Side-chain swaps in a nanobody against a phage receiver domain

The surface this nanobody covers is made of one face of a helix, a short strand and the loops around them. It belongs to a cyclic-phosphate processing Receiver domain-containing protein from unclassified Caudoviricetes, and the sequence here may be a single domain of that protein. Every structure and binding effect described below comes from computation, with nothing measured.

Target: MKIWVDDERPMPWTDGIRDITRIHATTSEEAIQWLEAWRRNNAQRDRPLGYMVDEVSLDHDLGGDDTGMKVLDWMIEHEVWPQELTIHTSNPPARKQMLAAANAEAPEWVNISVIYDHLKKEDSE

Starting nanobody: EVQLVESGGGLVQAGGSLGLSCSASGLTFSDEVTGWYRQAPGKQREFVARILDDGFAIYADTVKGRFTISRDNAKNTVYLQMNSLKPEDTAVYYCSSEDEDLRRYWGQGTLVTVSS

Predicted complex (target, then binder):
Amino acid sequence: MKIWVDDERPMPWTDGIRDITRIHATTSEEAIQWLEAWRRNNAQRDRPLGYMVDEVSLDHDLGGDDTGMKVLDWMIEHEVWPQELTIHTSNPPARKQMLAAANAEAPEWVNISVIYDHLKKEDSE
Amino acid sequence: EVQLVESGGGLVQAGGSLGLSCSASGLTFSDEVTGWYRQAPGKQREFVARILDDGFAIYADTVKGRFTISRDNAKNTVYLQMNSLKPEDTAVYYCSSEDEDLRRYWGQGTLVTVSS
């Protein structure tokens, strides 16, 4: 499962891999509800253990007072992590804060990356 | 060529029930993640419910136990059953889904007004 958290921009994962569920969550609450549902199903063994959160990609500014930092804080508090965590916000102070929090709290097996909006596509690999 | 059309909005008293529907042309709900959002005047659009292609659904905490999302694949239609309505549920309700190219589409919205 891949989760794109952004109130405006579409998911970048347009390649024809159709066996991976791709979720566009436009609010922090929606993203958290997807992660909570995954955690509950995994704990109850309602689905095979092979269902993992492959990637979560966070914008910061989600409209109004809503932010991607709320999703990151939830992940830290509940110890729920994807294999890859990407920060794709174009807000430099927020990107710095989110990257610092993720690096401090994420398990070593989590791959953390930053995608700079429209300026650093070649560096996002 | 993709169109989402909501219907079923109206005026209802608090504690009442209302069913919304969303019909699509140019995309097939059974293959896509579909959902409902709402926007009250002067507020940001908020998540209400989403449903996966296998029927698994999630809800906002404010509507859990009161609202149910469902799908009728034969009619290419998604539903939102709203029970125990509160004045705080007053909003324009939007259906949303993505196509095969992951383009997000929105309906025009249907107004739900809950009076005390």

Numbering runs sequentially along each chain, without an antibody numbering scheme. Each mutant is made from the current lead, the best design so far, and compared with it.

1. What would you predict L52R does to complex formation? The complex is predicted to be favoured. Leu52, in the binder's CDR2, rests against Trp34 of the target helix. Arginine, longer and polar at its tip, hydrogen-bonds to the target's Thr21 and the backbone of Pro48, which probably anchors CDR2 to those loops. Binder Phe56 also gains contact with target Pro48, and binder Leu102 with target Thr14. This mutant becomes the current lead.

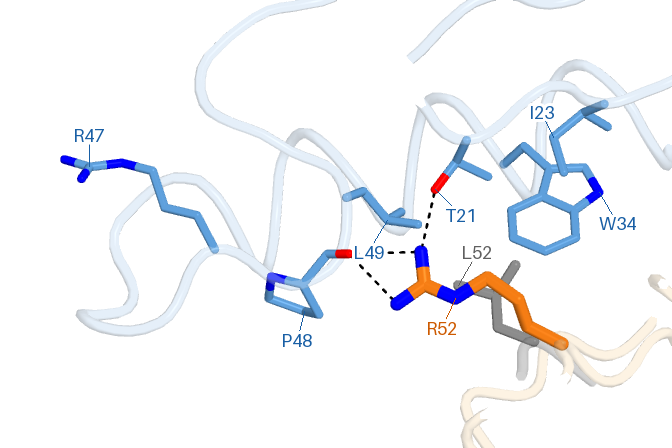
Close-up of L52R near target Thr21, Trp34 and Pro48, with the old side chain gray, the new one orange and the target's residues blue. Dashes in these pictures mark polar contacts in a single prediction; the text follows the consensus of the predictions, so the two can differ.

2. Is F56L/Y59I a worse binder than the current lead? Yes, it is predicted to be far worse, with no reliable placement on the target. In CDR2, Phe56 lies against the target's Trp34, Ala37, Pro48 and Leu49, while Tyr59 only grazes target Gln33. Leucine may cover that hydrophobic patch less fully than a ring does, but the paired swaps cannot be separated. Both are dropped.

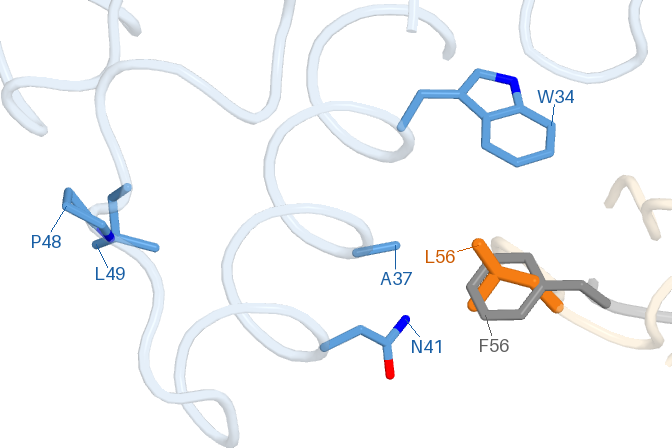
Close-up of F56L with target Trp34, Ala37, Pro48 and Leu49.

3. Does R50S enhance binding? Yes, predicted binding improves. Arg50 in CDR2 forms a salt bridge with target Glu30, hydrogen-bonds to the backbone of target His24 and touches target Trp34. Serine keeps only the Trp34 contact, while Glu98 in the binder's CDR3 now settles against His24. Perhaps removing a bulky side chain gives its neighbours room that is worth more than the salt bridge. Ser50 joins Arg52 in the current lead.

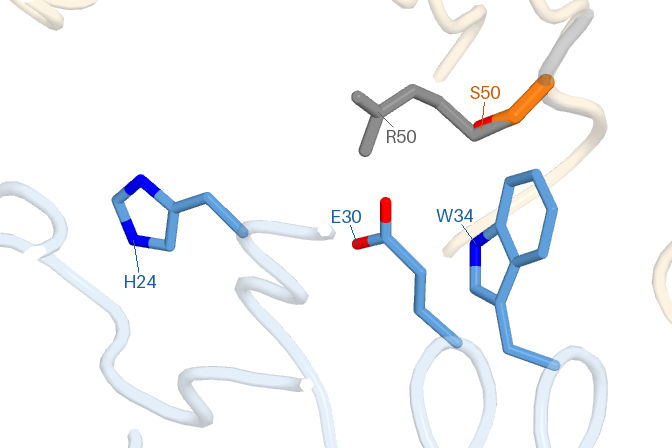
Close-up of R50S with target His24, Glu30 and Trp34.

4. Would you call V33G a gain, a loss or neutral? It is a large predicted loss. Val33 in CDR1 only brushes the target's Arg22, Ile23 and Trp34, yet with glycine there no convincing complex emerges. Such faint contacts hardly explain the result, though glycine's flexibility might unsettle the loop in this setting. The current lead stays.

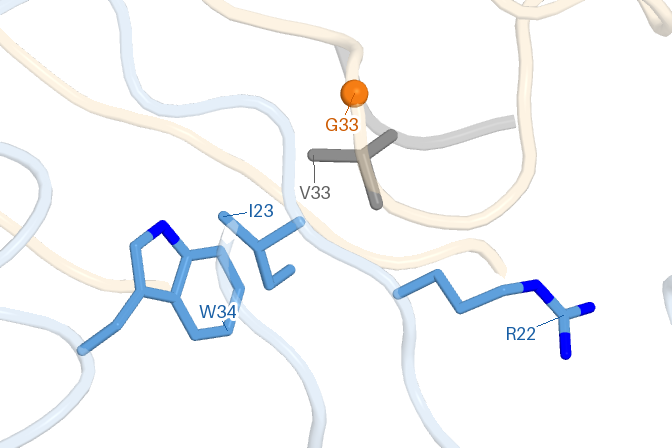
Close-up of V33G with target Arg22, Ile23 and Trp34.

5. Can you say whether the binder attaches better after V33W/R52I? No, it is expected to attach far less well, and its position becomes uncertain. Tryptophan may crowd the place where Val33 skims the target strand, and isoleucine cannot make Arg52's hydrogen bonds to target Thr21 and Pro48. Either could be responsible, and neither is kept.

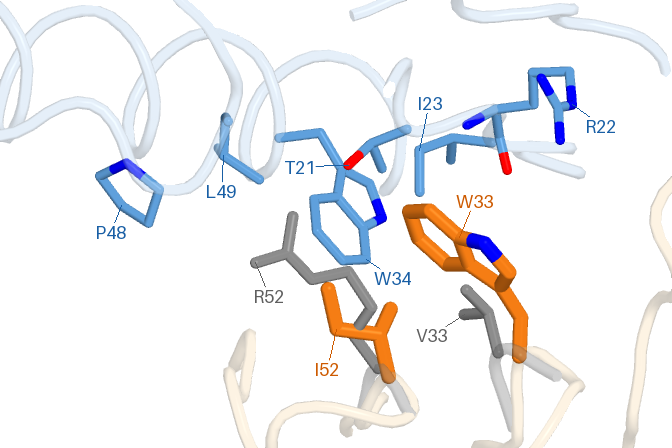
Close-up of V33W/R52I with target Thr21, Ile23, Trp34 and Pro48.

6. In your view, is L102M a gain or a loss? Seemingly neither, as predicted binding is about the same. Leu102 in CDR3 leans on Met11 in a target loop, and methionine, another sizeable hydrophobic residue, does likewise. The binder's framework Gln44 picks up a contact with target Gly64, to no evident benefit. The current lead keeps leucine.

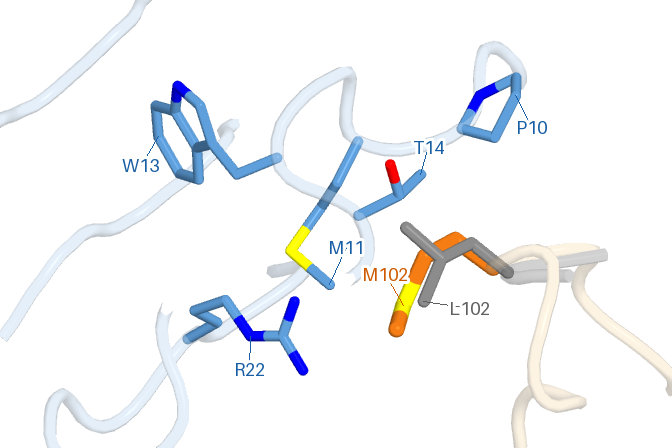
Close-up of L102M with target Pro10, Met11 and Thr14.

7. How should I58L affect complex formation? The complex is predicted to be strongly disfavoured, and no dependable arrangement is found. Ile58 in CDR2 sits against Gln33 and Trp34 on the target helix. Leucine is the same size but branches farther from the backbone, so shape seems to matter here beyond hydrophobicity. Isoleucine stays.

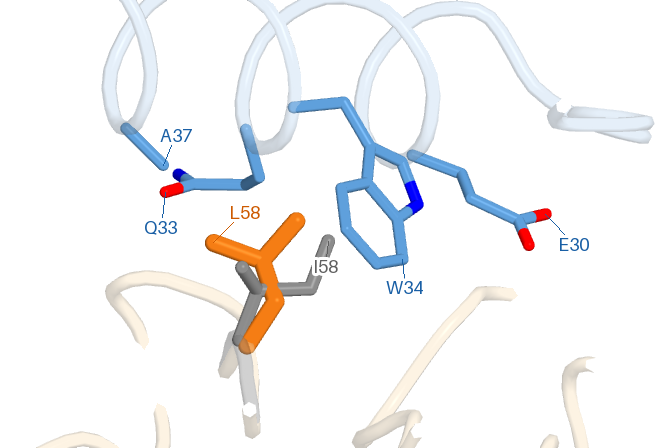
Close-up of I58L with target Gln33, Trp34 and Ala37.

8. Does R104H bind worse than the current lead? Yes, far worse in the prediction, which cannot place it with confidence. Arg104 in CDR3 hydrogen-bonds to the backbone of His24 on the target strand. Histidine can also donate a hydrogen bond, but it is shorter and probably cannot reach. The swap is set aside.

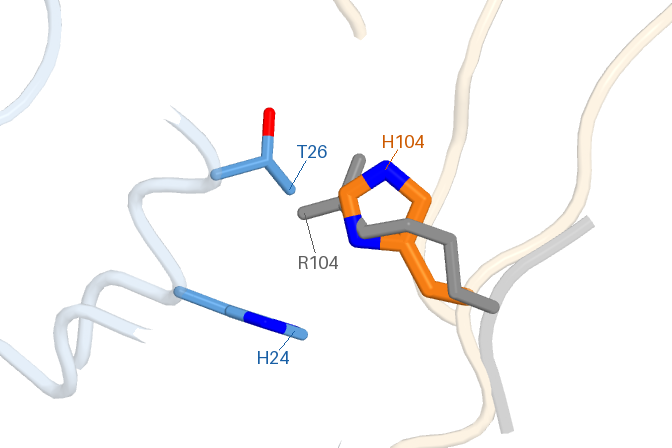
Close-up of R104H with target His24 and Thr26.

9. Is binding enhanced by S50E/Y59I? No, computed binding falls sharply, leaving no trustworthy model of the complex. Binder Ser50 touches target Trp34, and binder Tyr59 has only glancing contact with target Gln33. Glutamate at 50 might be repelled by target Glu30, the former partner of Arg50. However, Y59I also appears in mutant 2 and could contribute to both results. The current lead is unchanged.

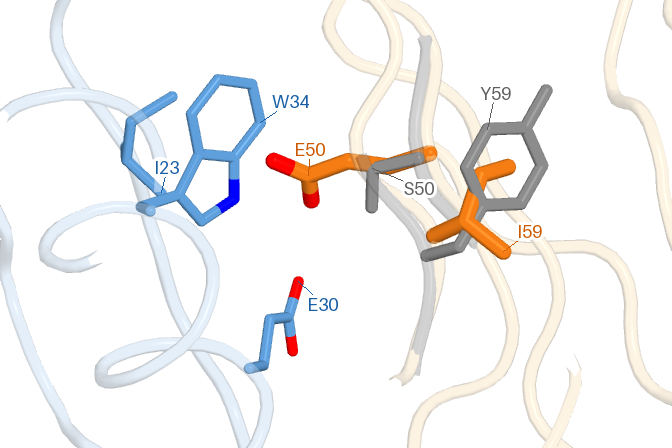
Close-up of S50E/Y59I with target Ile23, Glu30 and Trp34.

10. Where does R52L/I58V belong: gain, loss or neutral? It is a heavy predicted loss, without a credible bound position. Returning to leucine gives up Arg52's hydrogen bonds to target Thr21 and Pro48, while valine shortens the side chain facing target Gln33 and Trp34. The starting design accommodates Leu52, so the valine or the altered surroundings may add to the cost. Neither swap goes forward.

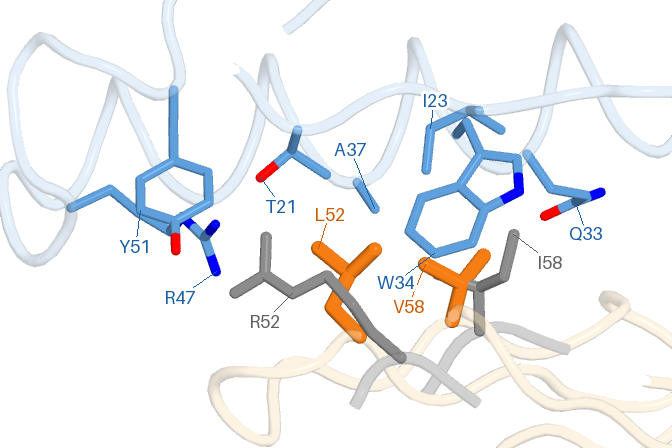
Close-up of R52L/I58V with target Thr21, Gln33 and Trp34.

11. Would you say the binder holds the target better after L102T? No, its modelled hold is much poorer, and the complex is no longer well defined. Threonine is shorter and more polar than the leucine that meets target Met11. Since methionine is tolerated, this CDR3 position appears to need hydrophobic reach. Leu102 remains.

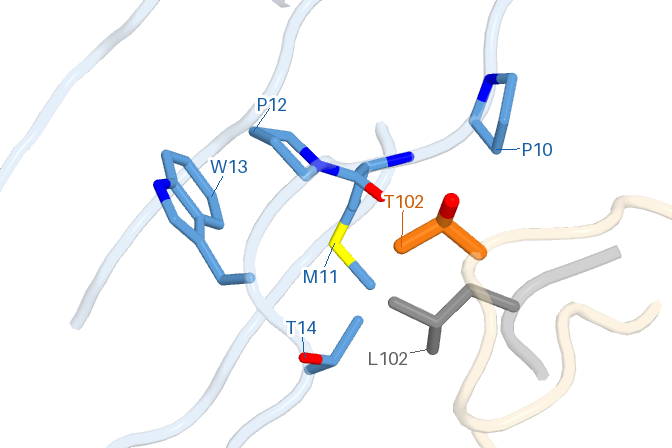
Close-up of L102T with target Pro10, Met11 and Trp13.

12. What is your verdict on V33G/E98D, gain or loss? Seemingly a gain, with binding predicted to be stronger. Binder Asp98 keeps the hydrogen bond and packing that Glu98 has with target His24. Binder Gly33 grazes His24, giving up valine's light contacts with target Arg22, Ile23 and Trp34. Next door, binder Glu32 now touches target Met11 and Arg22 and forms a salt bridge with the latter. The smaller residues may together let CDR1 approach the strand. V33G alone fares badly in mutant 4 and E98D is never tried alone, so the credit goes to the pair, and both enter the current lead.

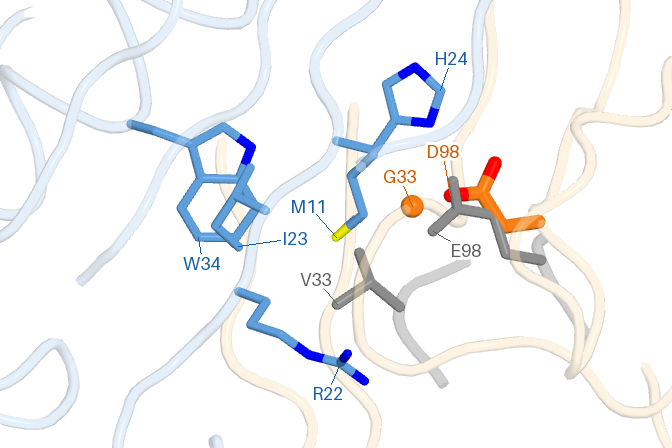
Close-up of V33G/E98D with target Met11, Arg22 and His24.

13. What do you expect of complex formation with Y59R/R104K? It is predicted to be much less favourable, with no secure placement. Binder Tyr59 scarcely meets target Gln33, whereas binder Arg104 bonds to the target's His24 backbone. Lysine keeps the charge but lacks arginine's reach and flat guanidinium group, which may matter, though Y59R clouds that inference. Both swaps are dropped.

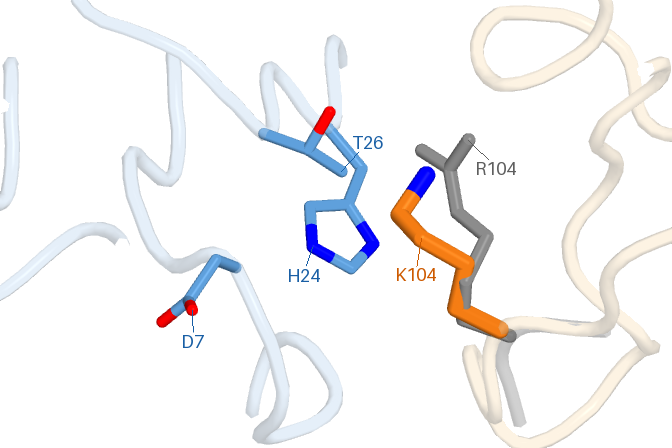
Close-up of R104K with target Asp7, His24 and Thr26.

14. Is R104P a poorer binder than the current lead? Yes, it is modelled as far poorer, and where it would sit is unclear. Proline has no donor to replace arginine's hydrogen bond to the backbone of target His24, and its ring may also distort CDR3. Arg104 stays.

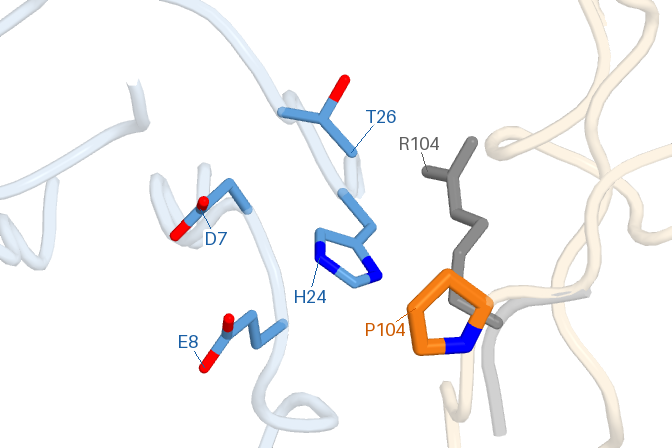
Close-up of R104P with target His24 and Thr26.

15. Does L102M enhance binding now that the current lead carries Gly33 and Asp98? No, predicted binding is essentially unaltered. Where leucine touches target Met11, methionine also reaches target Pro10 and Thr14. The wider contact brings no clear reward, perhaps because a more flexible side chain costs more to hold still. Leucine is retained.

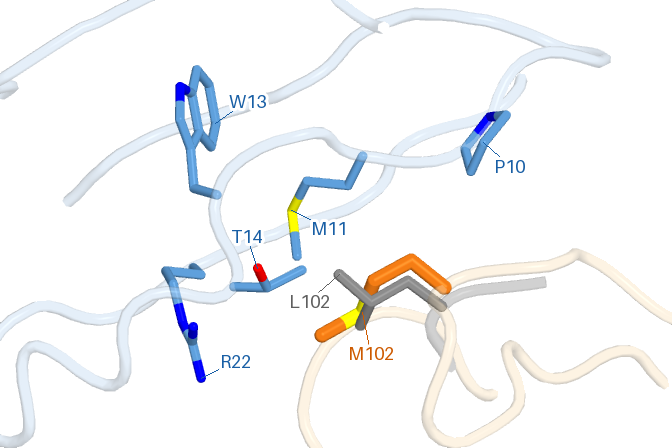
Close-up of L102M with target Pro10, Met11 and Thr14.

16. Is R52G/R104Y best classed as gain, loss or neutral? It is a large computed loss, yielding no believable complex. In the current lead, Arg52 lies along the target's Thr21, Trp34 and Leu49 and hydrogen-bonds to Thr21 and the Pro48 backbone. Glycine can supply none of this, and tyrosine at 104 is unlikely to reproduce arginine's bond to target His24. Their shares of the loss are unknown, and both arginines stay.

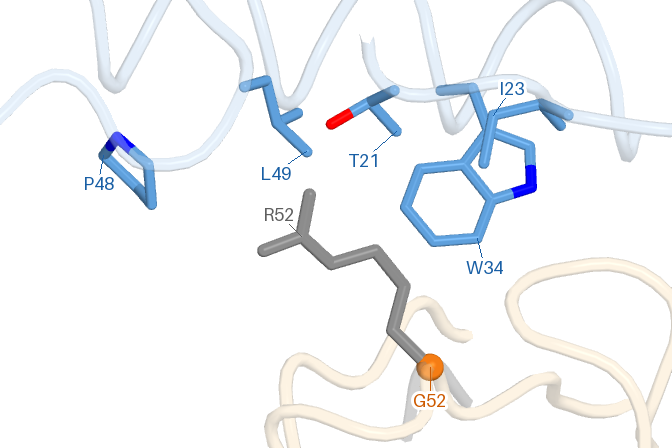
Close-up of R52G with target Thr21, Trp34, Pro48 and Leu49.

17. Can you tell whether R52N/I58L makes the binder attach better? No, attachment is predicted to be far weaker, and the binder has no settled position. Asparagine is polar but probably too short to span target Thr21 and Pro48 as arginine does. I58L, facing target Gln33 and Trp34, is already costly alone in mutant 7, so this says little about asparagine itself. The current lead stands.

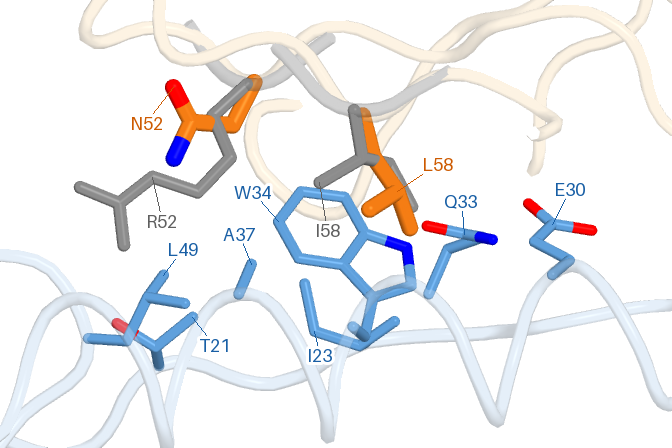
Close-up of R52N/I58L with target Thr21, Gln33 and Trp34.

18. Would you judge D98R a gain or a loss? Seemingly a loss, and the predicted drop is large. Arginine gives up Asp98's hydrogen bond and packing with target His24 and lies against target Met11 instead. Binder Glu32 loses its Met11 contact, its salt bridge to target Arg22 and its backbone hydrogen bond with His24. It shifts to target Thr21 and Ile23, while binder Leu102 gains target Thr14. A long, positive side chain apparently displaces CDR1 along the strand. Asp98 is kept.

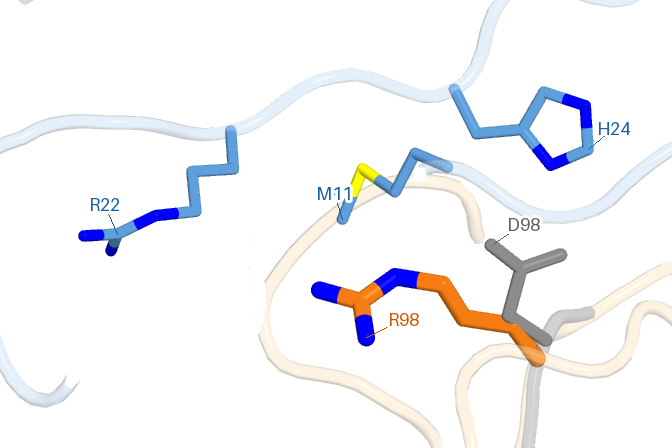
Close-up of D98R with target Met11, Arg22 and His24.

The best design overall is mutant 12, which carries V33G/R50S/L52R/E98D. It is predicted to bind far better than the starting nanobody, with a confidently modelled interface.

Final nanobody: EVQLVESGGGLVQAGGSLGLSCSASGLTFSDEGTGWYRQAPGKQREFVASIRDDGFAIYADTVKGRFTISRDNAKNTVYLQMNSLKPEDTAVYYCSSDDEDLRRYWGQGTLVTVSS

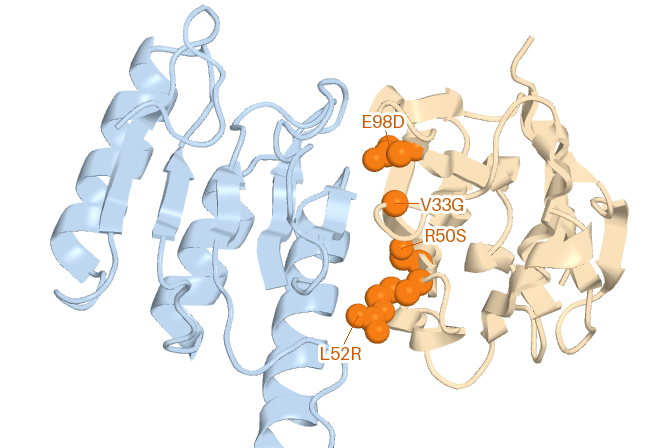
The whole final complex, with the target pale blue, the binder pale orange and the side chains that differ from the start as orange spheres.

What, then, does this target want from a binder? Around its helix, the predictions favour a closely fitted cover for Trp34, with a small serine at binder position 50, isoleucine at 58 and, less certainly, an aromatic ring at 56. A long hydrogen-bond donor, Arg52, links the target's Thr21 and Pro48. The binder's Tyr37, Phe47, Asp61 and Lys64 also meet the helix around target Glu30 and Gln33, though they are never varied.

Along the target strand, the predictions favour polar partners: Arg104 for the His24 backbone, and Asp98 together with Gly33, a pairing in which binder Glu32 reaches target Arg22. Target Met11 is best served by a sizeable hydrophobic residue at binder position 102, either leucine or methionine.

The predictions argue against replacing Arg104, putting leucine at 58, threonine at 102 or arginine at 98, and introducing Gly33 while Glu98 remains. Every mutant that replaces Arg52 or Tyr59 also fares badly, though always with a second swap present. Even a conservative swap can be costly here, and a salt bridge can be worth giving up.